# Binder Notebook: A 75-Residue Minibinder Against a Bacterial Phosphatase Domain

The target is the phosphotyrosine protein phosphatase I domain-containing protein from *Ferroacidibacillus organovorans*; the sequence used may be one domain of it.

Target sequence: MGEVRMYRILVVCTGNTCRSPLASILLEEAFRRKGLAEQVVVDSAGIFAARGQSISSGAMQSLDKRGLEEAAKRHRSKPVEHHELSLVDLILVMTREHKLLSLRTRRIRLTKCIRFVNT

Starting binder: MPRFSREELERLKKFLNKNGFNFNFYLDDGGKDYTSIEVFAAIMYYLVYSLFDKDPEERLKILDEFIDIIEEVMQ

Modelled complex:
Amino acid sequence: MGEVRMYRILVVCTGNTCRSPLASILLEEAFRRKGLAEQVVVDSAGIFAARGQSISSGAMQSLDKRGLEEAAKRHRSKPVEHHELSLVDLILVMTREHKLLSLRTRRIRLTKCIRFVNT
Amino acid sequence: MPRFSREELERLKKFLNKNGFNFNFYLDDGGKDYTSIEVFAAIMYYLVYSLFDKDPEERLKILDEFIDIIEEVMQ
Repeated sequence: MGEVRMYRILVVCTGNTCRSPLASILLEEAFRRKGLAEQVVVDSAGIFAARGQSISSGAMQSLDKRGLEEAAKRHRSKPVEHHELSLVDLILVMTREHKLLSLRTRRIRLTKCIRFVNT
Repeated sequence: MPRFSREELERLKKFLNKNGFNFNFYLDDGGKDYTSIEVFAAIMYYLVYSLFDKDPEERLKILDEFIDIIEEVMQ
């Protein structure tokens, strides 16, 4: 049966091994604890990411302290892909990565973006 | 999707200011009202990004405090 469409968030950094998977895994766990796991999904990708790399040791350390080592071990890096952007409701990207992403895709205007001034 | 109340936004703003962060966002859609999901996600990524190269213990402390605030206000 066609069900309620989930709100999809994509967190983007350069390599998808450090900042973006750390943020996405923390967000997913927080949403799960608030009973929102069936309403919101958080994924991550990288502007210049190789596919299939493991999370960095620094991000792993932070996630392990929160009891999220297993989620961290499952992470595999992936690049941002244009066909996926139309399925995403919100892109979280800093100014530097926003500039790089804007050069690679014209679809970003169809997806809400949050970027921080002065970062 | 629900929105944070004015009081909840002020609490988040005080938390960010206390830790040396600015509570200003920039949306491609011209700064429309944000839902609580969007604000939470944006602040989380901002903190992760800004604290990435800081002392891991300080980073964890700030992130834990933020998550605690979110868990209280998003009930």

The binder was a small helical protein. Helix 3 carried most of the contact: Tyr45 lay against the target's Val11, Arg19 and Met94, Phe40 against its Leu27 and Phe31, and Phe52 against its Cys18 and Arg19. Helix 2 ran beside target residues 112–117, where Phe25 met Ile114 and Phe116. Helix 4 supplied polar and charged contacts, including Asp64 with Arg66 and Glu71 with Arg33.

Each step altered the baseline, the best design so far, and replaced it only by scoring higher. Structures and outcomes alike were computed, from a prediction model's own judgment of the interface; nothing was measured.

## 1. p.Phe25Leu/p.Tyr26His/p.Ala42Glu/p.Tyr46Ile

These swaps fell on helices 2 and 3. The design scored far below the baseline, and the complex could not be placed reliably. In the baseline, Phe25 and Ala42 both lay on the target's Ile114 and Phe116, and Tyr46 on Met94 and Phe116. A charged glutamate at 42 probably suited those greasy neighbors poorly, though the swaps were not separated.

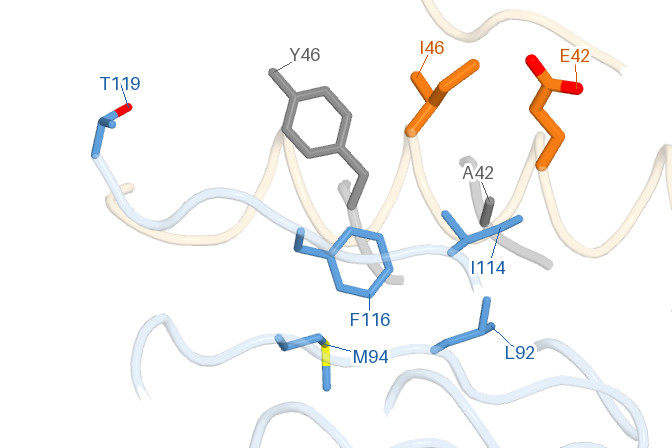
Close-up of p.Ala42Glu and p.Tyr46Ile, old side chains gray and new ones orange, with target residues Leu92, Met94, Ile114, Phe116 and Thr119 in blue. Throughout, dashed lines are the polar contacts of just the one model drawn; the description keeps to bonds found in a majority of the models.

## 2. p.Phe25Gln/p.Glu38Ser/p.Met74Glu

The swaps touched helix 2, helix 3 and the C-terminal loop. This version was strongly disfavored by the calculation, again without a dependable pose. Glu38 had hydrogen-bonded to the target's Tyr7 and formed a salt bridge with Lys112. Serine is short and uncharged, so losing that charge pairing may have contributed. Met74 had only grazed Lys34 and Leu36.

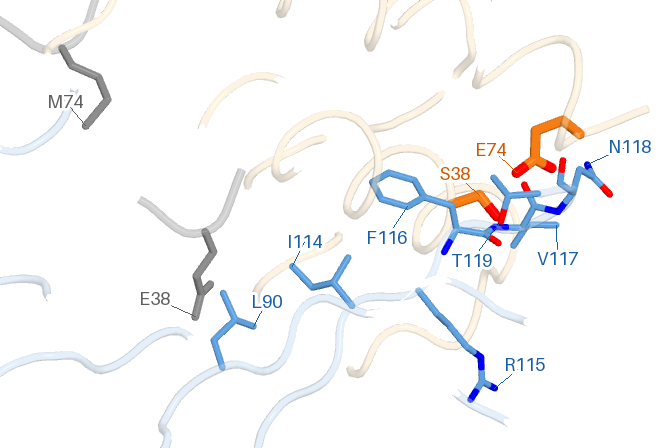
Close-up of p.Glu38Ser and p.Met74Glu, the variant laid onto the earlier design's pose, with target residues Leu90 and Ile114 to Thr119.

## 3. p.Phe52Leu/p.Asp64Asn/p.Ile67Arg

One swap sat on helix 3 and two on helix 4. The trio was expected to be a much weaker binder, and its pose was not trustworthy. Phe52 had covered the target's Cys18 and Arg19, while Asp64 had paired with Arg66. Removing that negative charge and adding a positive one at 67, also near Arg66, plausibly hurt.

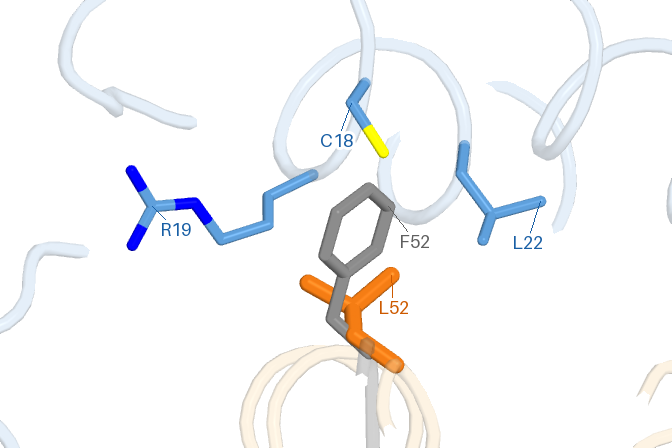
Close-up of p.Phe52Leu with target residues Cys18, Arg19 and Leu22.

## 4. p.Val48Phe/p.Tyr49Trp/p.Glu57Val

Two neighboring side chains on helix 3 grew larger, and helix 4 lost a charge. The result scored far below the baseline, with no reliable placement. Val48 had nestled against the target's Arg19, Leu22 and Ala23, and Tyr49 against Arg19 and Met94. Crowding is a reasonable suspicion. Glu57 had made no steady contact, so its part is unclear.

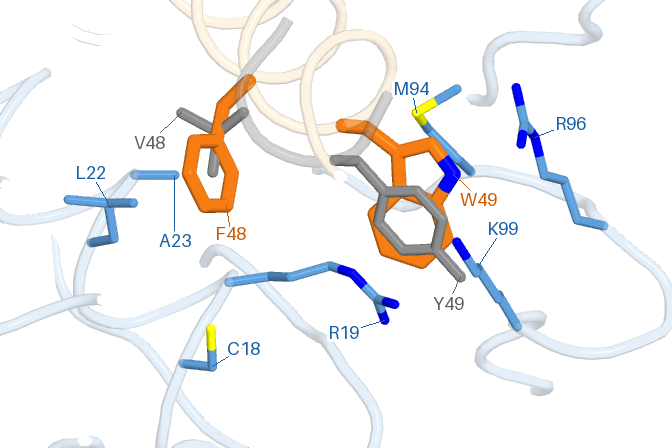
Close-up of p.Val48Phe and p.Tyr49Trp with target residues Cys18, Arg19, Leu22, Ala23, Met94, Arg96 and Lys99.

## 5. p.Phe25Glu/p.Met44Leu/p.Leu60Asn/p.Glu71Asp

This step covered helices 2, 3 and 4. It scored above the baseline, and all four swaps were carried forward. Glu25 only brushed the target's Phe116 and Val117. Leu44 kept Leu26 and Leu27 and added Ala23. Asp71 held the salt bridge to Arg33 but lost a backbone hydrogen bond to Lys34. Asn60 exchanged packing on Lys65 and Arg66 for a hydrogen bond to Ser62; a polar side chain probably fits that polar patch. Which swap mattered most is unknown.

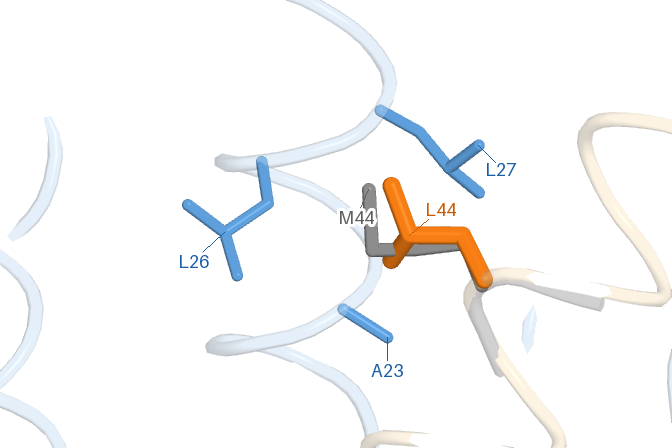
Close-up of p.Met44Leu with target residues Ala23, Leu26 and Leu27.

## 6. p.Ala42Met/p.Ile43Val/p.Ser50Glu

All three positions lay on helix 3. The calculation favored the change, and the trio joined the baseline. Met42 left the target's Ile114 and Phe116 and settled on Leu92, a greasy match for its longer side chain, which may have helped. Positions 43 and 50 had no steady contact before or after. Phe52 now also reached Gly58 and Ala59, while contacts from Phe4 and Glu8 disappeared.

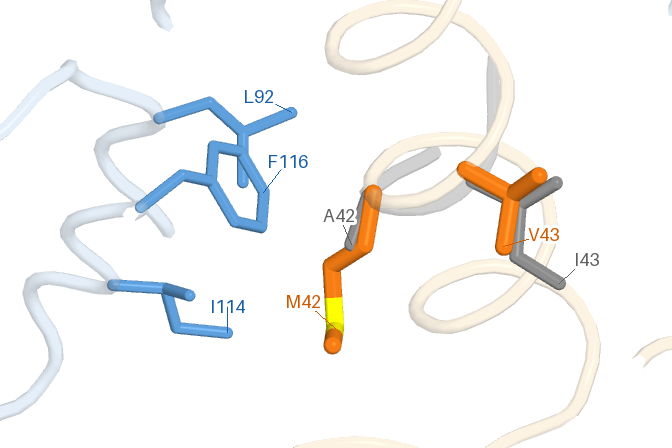
Close-up of p.Ala42Met and p.Ile43Val with target residues Leu92, Ile114 and Phe116.

## 7. p.Phe23Ile/p.Glu38Leu/p.Phe52Leu

A loop residue and two helix 3 residues changed. The design was expected to bind far more weakly than the baseline, and its pose was unreliable. Glu38 had hydrogen-bonded to the target's Tyr7, which leucine's side chain cannot do. Phe52 had spread over Cys18, Arg19, Leu22, Gly58 and Ala59. Either loss could have contributed; Phe23 had no steady contact.

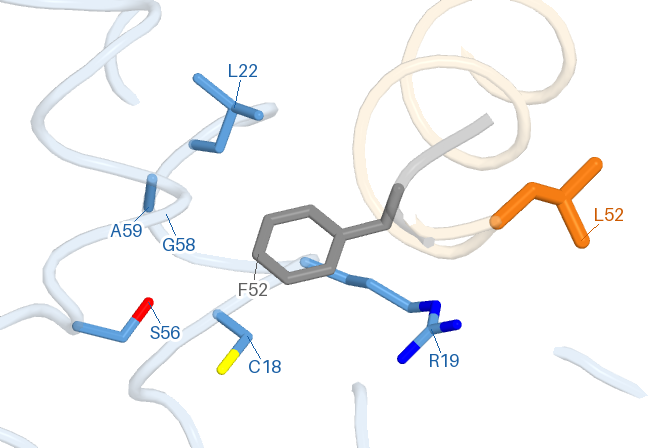
Close-up of p.Phe52Leu, the variant laid onto the earlier design's pose, with target residues Cys18, Arg19, Leu22, Ser56, Gly58 and Ala59.

## 8. p.Tyr26Glu/p.Phe40Met/p.Arg59Ser

One swap fell on each of helices 2, 3 and 4. Predicted binding dropped far below the baseline. Arg59 had hydrogen-bonded to Gln61, Ser62 and the backbone of Gly58 on the target; the much shorter Ser59 reached none of them, a likely cost. Met40 kept Ala30 and Phe31, trading Leu27 for Lys34, and Glu26 gained Val117.

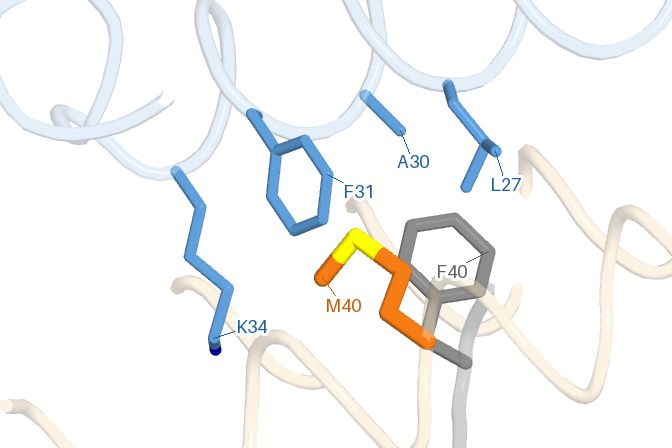
Close-up of p.Phe40Met with target residues Leu27, Ala30, Phe31 and Lys34.

## 9. p.Lys13Ala/p.Tyr45Trp/p.Pro56Ser

The swaps lay on helices 1, 3 and 4. Together they scored below the baseline, which stayed in place. Trp45 gained the target's Ser20 and Leu100 but gave up Val93 and a hydrogen bond to the backbone of Val12. Ser56 gained a hydrogen bond to Gln61. Nearby, Arg59 lost its own bond to Gln61 and Asn60 lost its bonds to Arg66, so the polar exchange may have been a net loss. Lys13 had no steady contact.

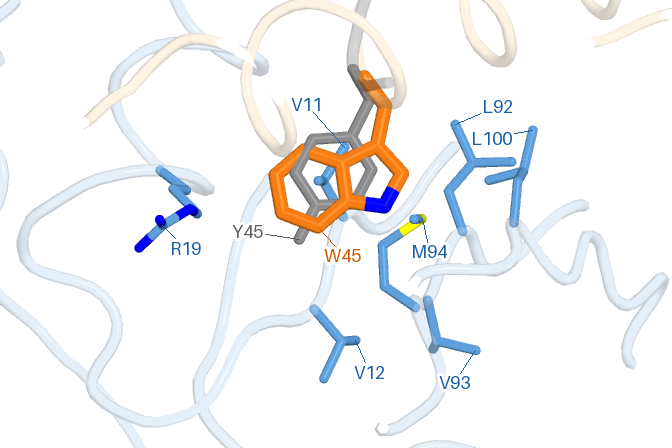
Close-up of p.Tyr45Trp with target residues Val11, Val12, Arg19, Leu92, Val93, Met94 and Leu100.

## 10. p.Asp33Lys/p.Phe40Val/p.Tyr45Trp

A loop position changed along with two on helix 3. This combination scored above the baseline and replaced it. Lys33 formed a backbone hydrogen bond to the target's Arg104, so its side-chain charge does not explain that contact. Val40 kept only Phe31, which Met74 now also touched. Trp45 again covered Val11, Arg19, Ser20, Ala23, Leu92 and Met94. The contacts do not settle why tryptophan fared differently in this company.

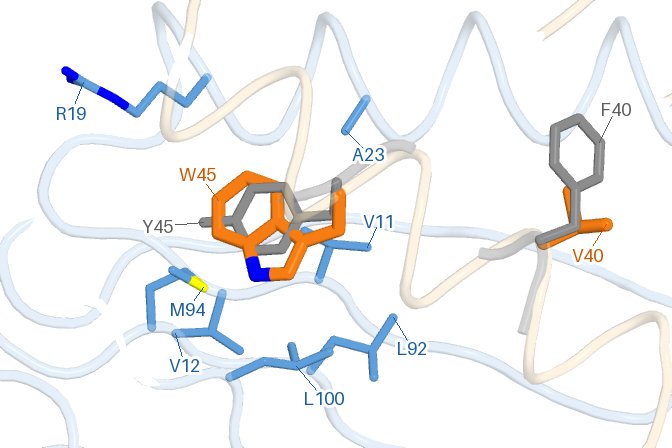
Close-up of p.Phe40Val and p.Tyr45Trp with target residues Val11, Val12, Arg19, Ala23, Leu92, Met94 and Leu100.

## 11. p.Ile37Tyr/p.Trp45Phe/p.Ile70Asp

Two swaps sat on helix 3 and one on helix 4. The calculation heavily disfavored them, giving no dependable pose. Ile37 had packed among the target's Phe31, Leu36 and Val40, where tyrosine's added bulk and hydroxyl may have been unwelcome. Phe45 was smaller than the tryptophan it replaced, and Ile70 had only skimmed Lys34. Their separate effects remain unknown.

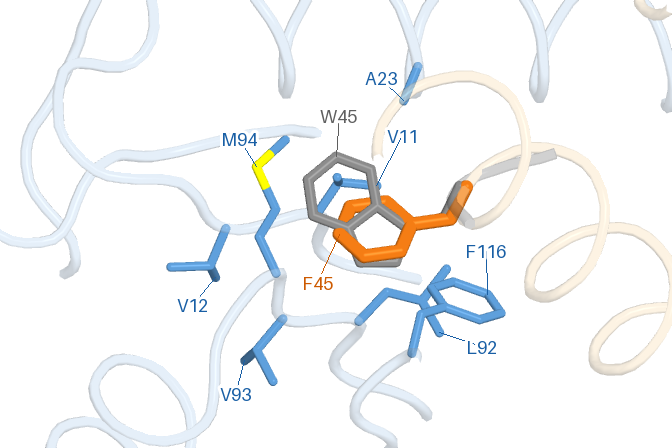
Close-up of p.Trp45Phe with target residues Val11, Val12, Ala23, Leu92, Val93, Met94 and Phe116.

## 12. p.Thr35Ser/p.Trp45Tyr/p.Asn60Asp

These positions spanned a loop, helix 3 and helix 4. The score was about level with the baseline, which was kept. Tyr45 recovered the hydrogen bond to the target's Val12 backbone but lost Arg19 and Ser20. Asp60 formed salt bridges with Lys65 and Arg66, as its negative charge would allow. Lost contacts from Tyr49, Phe52 and Arg59 may have offset those gains. Residue 35 merely grazed Arg104 either way.

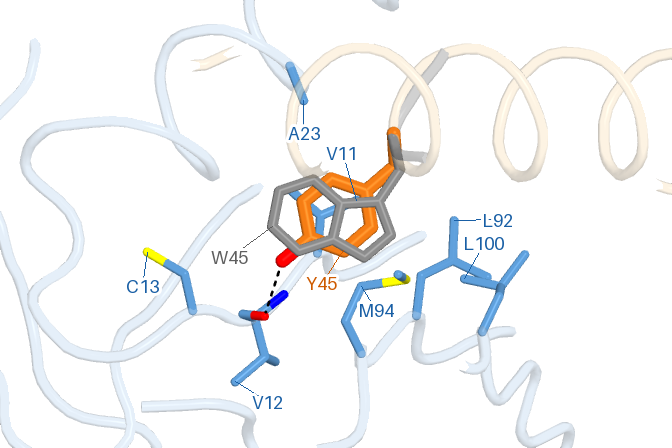
Close-up of p.Trp45Tyr with target residues Val11, Val12, Cys13, Ala23, Leu92, Met94 and Leu100.

## 13. p.Glu25Asn/p.Pro56Ala/p.Leu63Phe

One swap was on helix 2 and two were on helix 4. The design was expected to be a weaker binder than the baseline. Glu25 had come to form a salt bridge with the target's Lys99; neutral asparagine made no steady contact, a plausible cause. Phe23 and Tyr26 also lost Leu100. Phe63 gained Leu22 and Leu26, and Ala56 packed on Gln61, without rescuing the score.

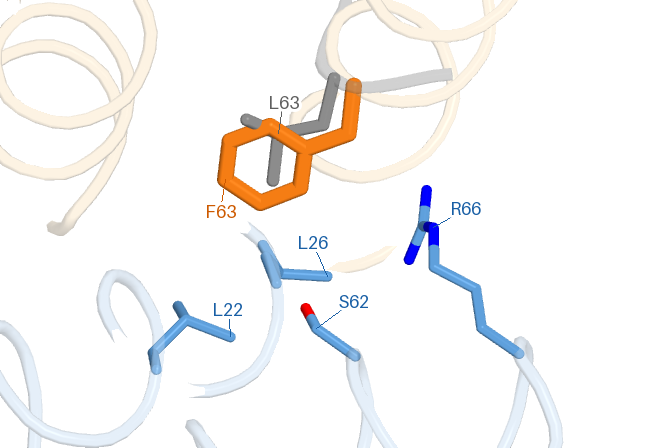
Close-up of p.Leu63Phe with target residues Leu22, Leu26, Ser62 and Arg66.

## 14. p.Met42Tyr/p.Ile70Glu/p.Asp71Trp

Helix 3 changed once and helix 4 twice. The outcome was far below the baseline, and the binder shifted on the target. Met42 had rested on Leu100 and Ser102; Tyr42 just touched Leu92. Trp71 packed on Phe31 and Lys34 but could not replace aspartate's salt bridge to Arg33, a probable penalty. Residue 70 still only brushed Lys34.

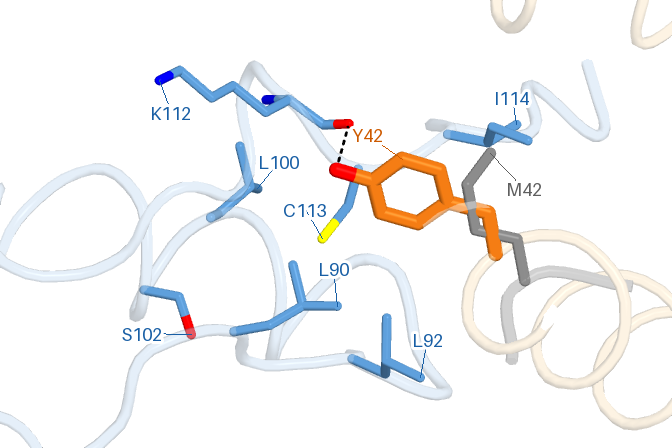
Close-up of p.Met42Tyr with target residues Leu90, Leu92, Leu100, Ser102, Lys112, Cys113 and Ile114.

## 15. p.Val40Leu/p.Arg59Asn/p.Ile67Lys

Again one swap was on helix 3 and two were on helix 4. The set scored below the baseline. Leu40 still packed on the target's Phe31. Asn59 lost every hydrogen bond Arg59 had made to Gly58, Gln61 and Ser62. Lys67 sat against Arg33, where like charges probably repelled.

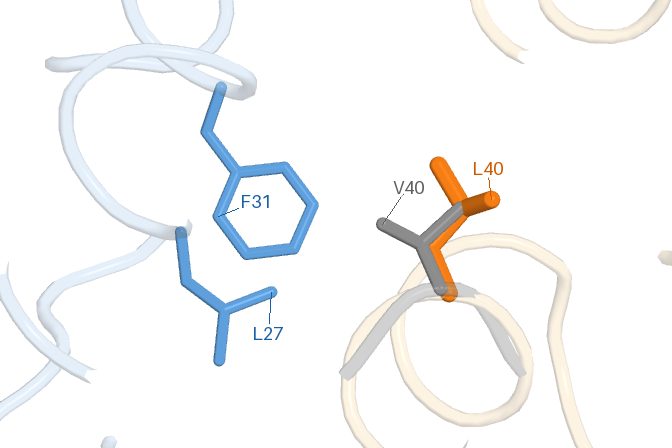
Close-up of p.Val40Leu with target residues Leu27 and Phe31.

## 16. p.Val40Met/p.Ala41Trp/p.Trp45Tyr

All three swaps were on helix 3. The design fell far below the baseline in predicted binding, with no trustworthy pose. Ala41 had packed closely on the target's Leu27, so the much larger tryptophan may have crowded the helix. Tyr45 had been tolerated in other company, but this step cannot isolate its effect.

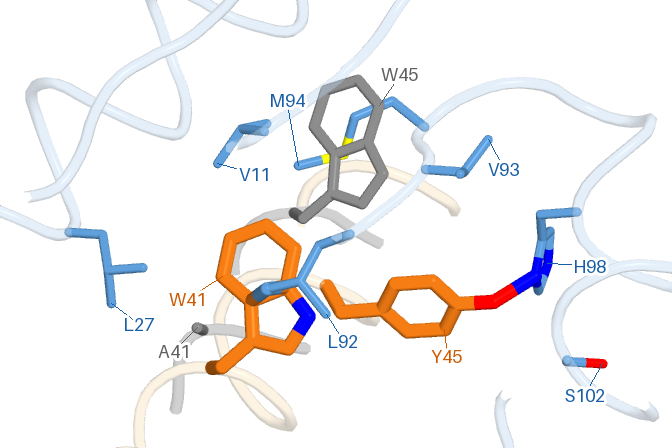
Close-up of p.Ala41Trp and p.Trp45Tyr with target residues Val11, Leu27, Leu92, Val93, Met94, His98 and Ser102.

## The best design and what this target wants

The step 10 design finished as the overall best, with a computed score far above the start.

Final binder: MPRFSREELERLKKFLNKNGFNFNEYLDDGGKKYTSIEVVAMVLWYLVYELFDKDPEERNKILDEFIDIIDEVMQ

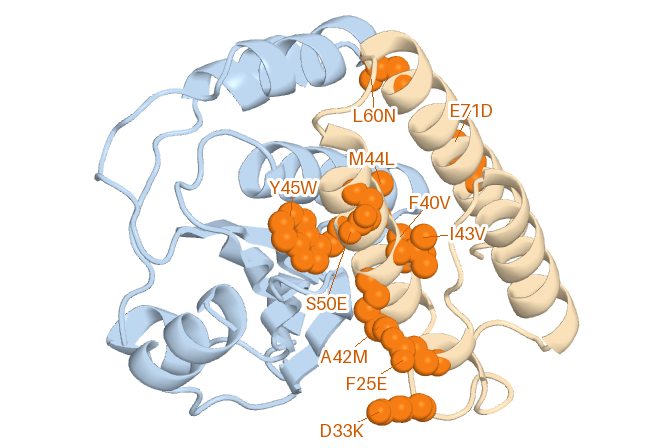
The whole final complex, target pale blue and binder pale orange, with the side chains that differ from the start as orange spheres.

The predictions favor a greasy, well-fitted helix 3. Position 45 calls for a large aromatic over the target's Val11, Ala23, Leu92 and Met94; tryptophan and tyrosine both appeared in good designs, while phenylalanine appeared only in a poor one. Phe52 is worth keeping over Cys18 and Arg19, since both leucine versions fell far behind. Leucine at 44 and methionine at 42 came with gains; glutamate and tyrosine at 42 did not. Small residues at 41 and 48 look prudent.

Around that core, charge should be matched. Glu38 serves Tyr7 and Arg104, Asp64 serves Arg66, and Asp71 serves Arg33. Glu25 can pair with Lys99. Arg59 should stay long enough to hydrogen-bond near Gly58, Gln61 and Ser62, beside a polar Asn60 or Asp60. Extra positive charge at 67, close to Arg33 and Arg66, is best avoided.

Because swaps were always tested in groups, these are leanings for single positions, not proofs, and whether any of these designs really binds is unknown.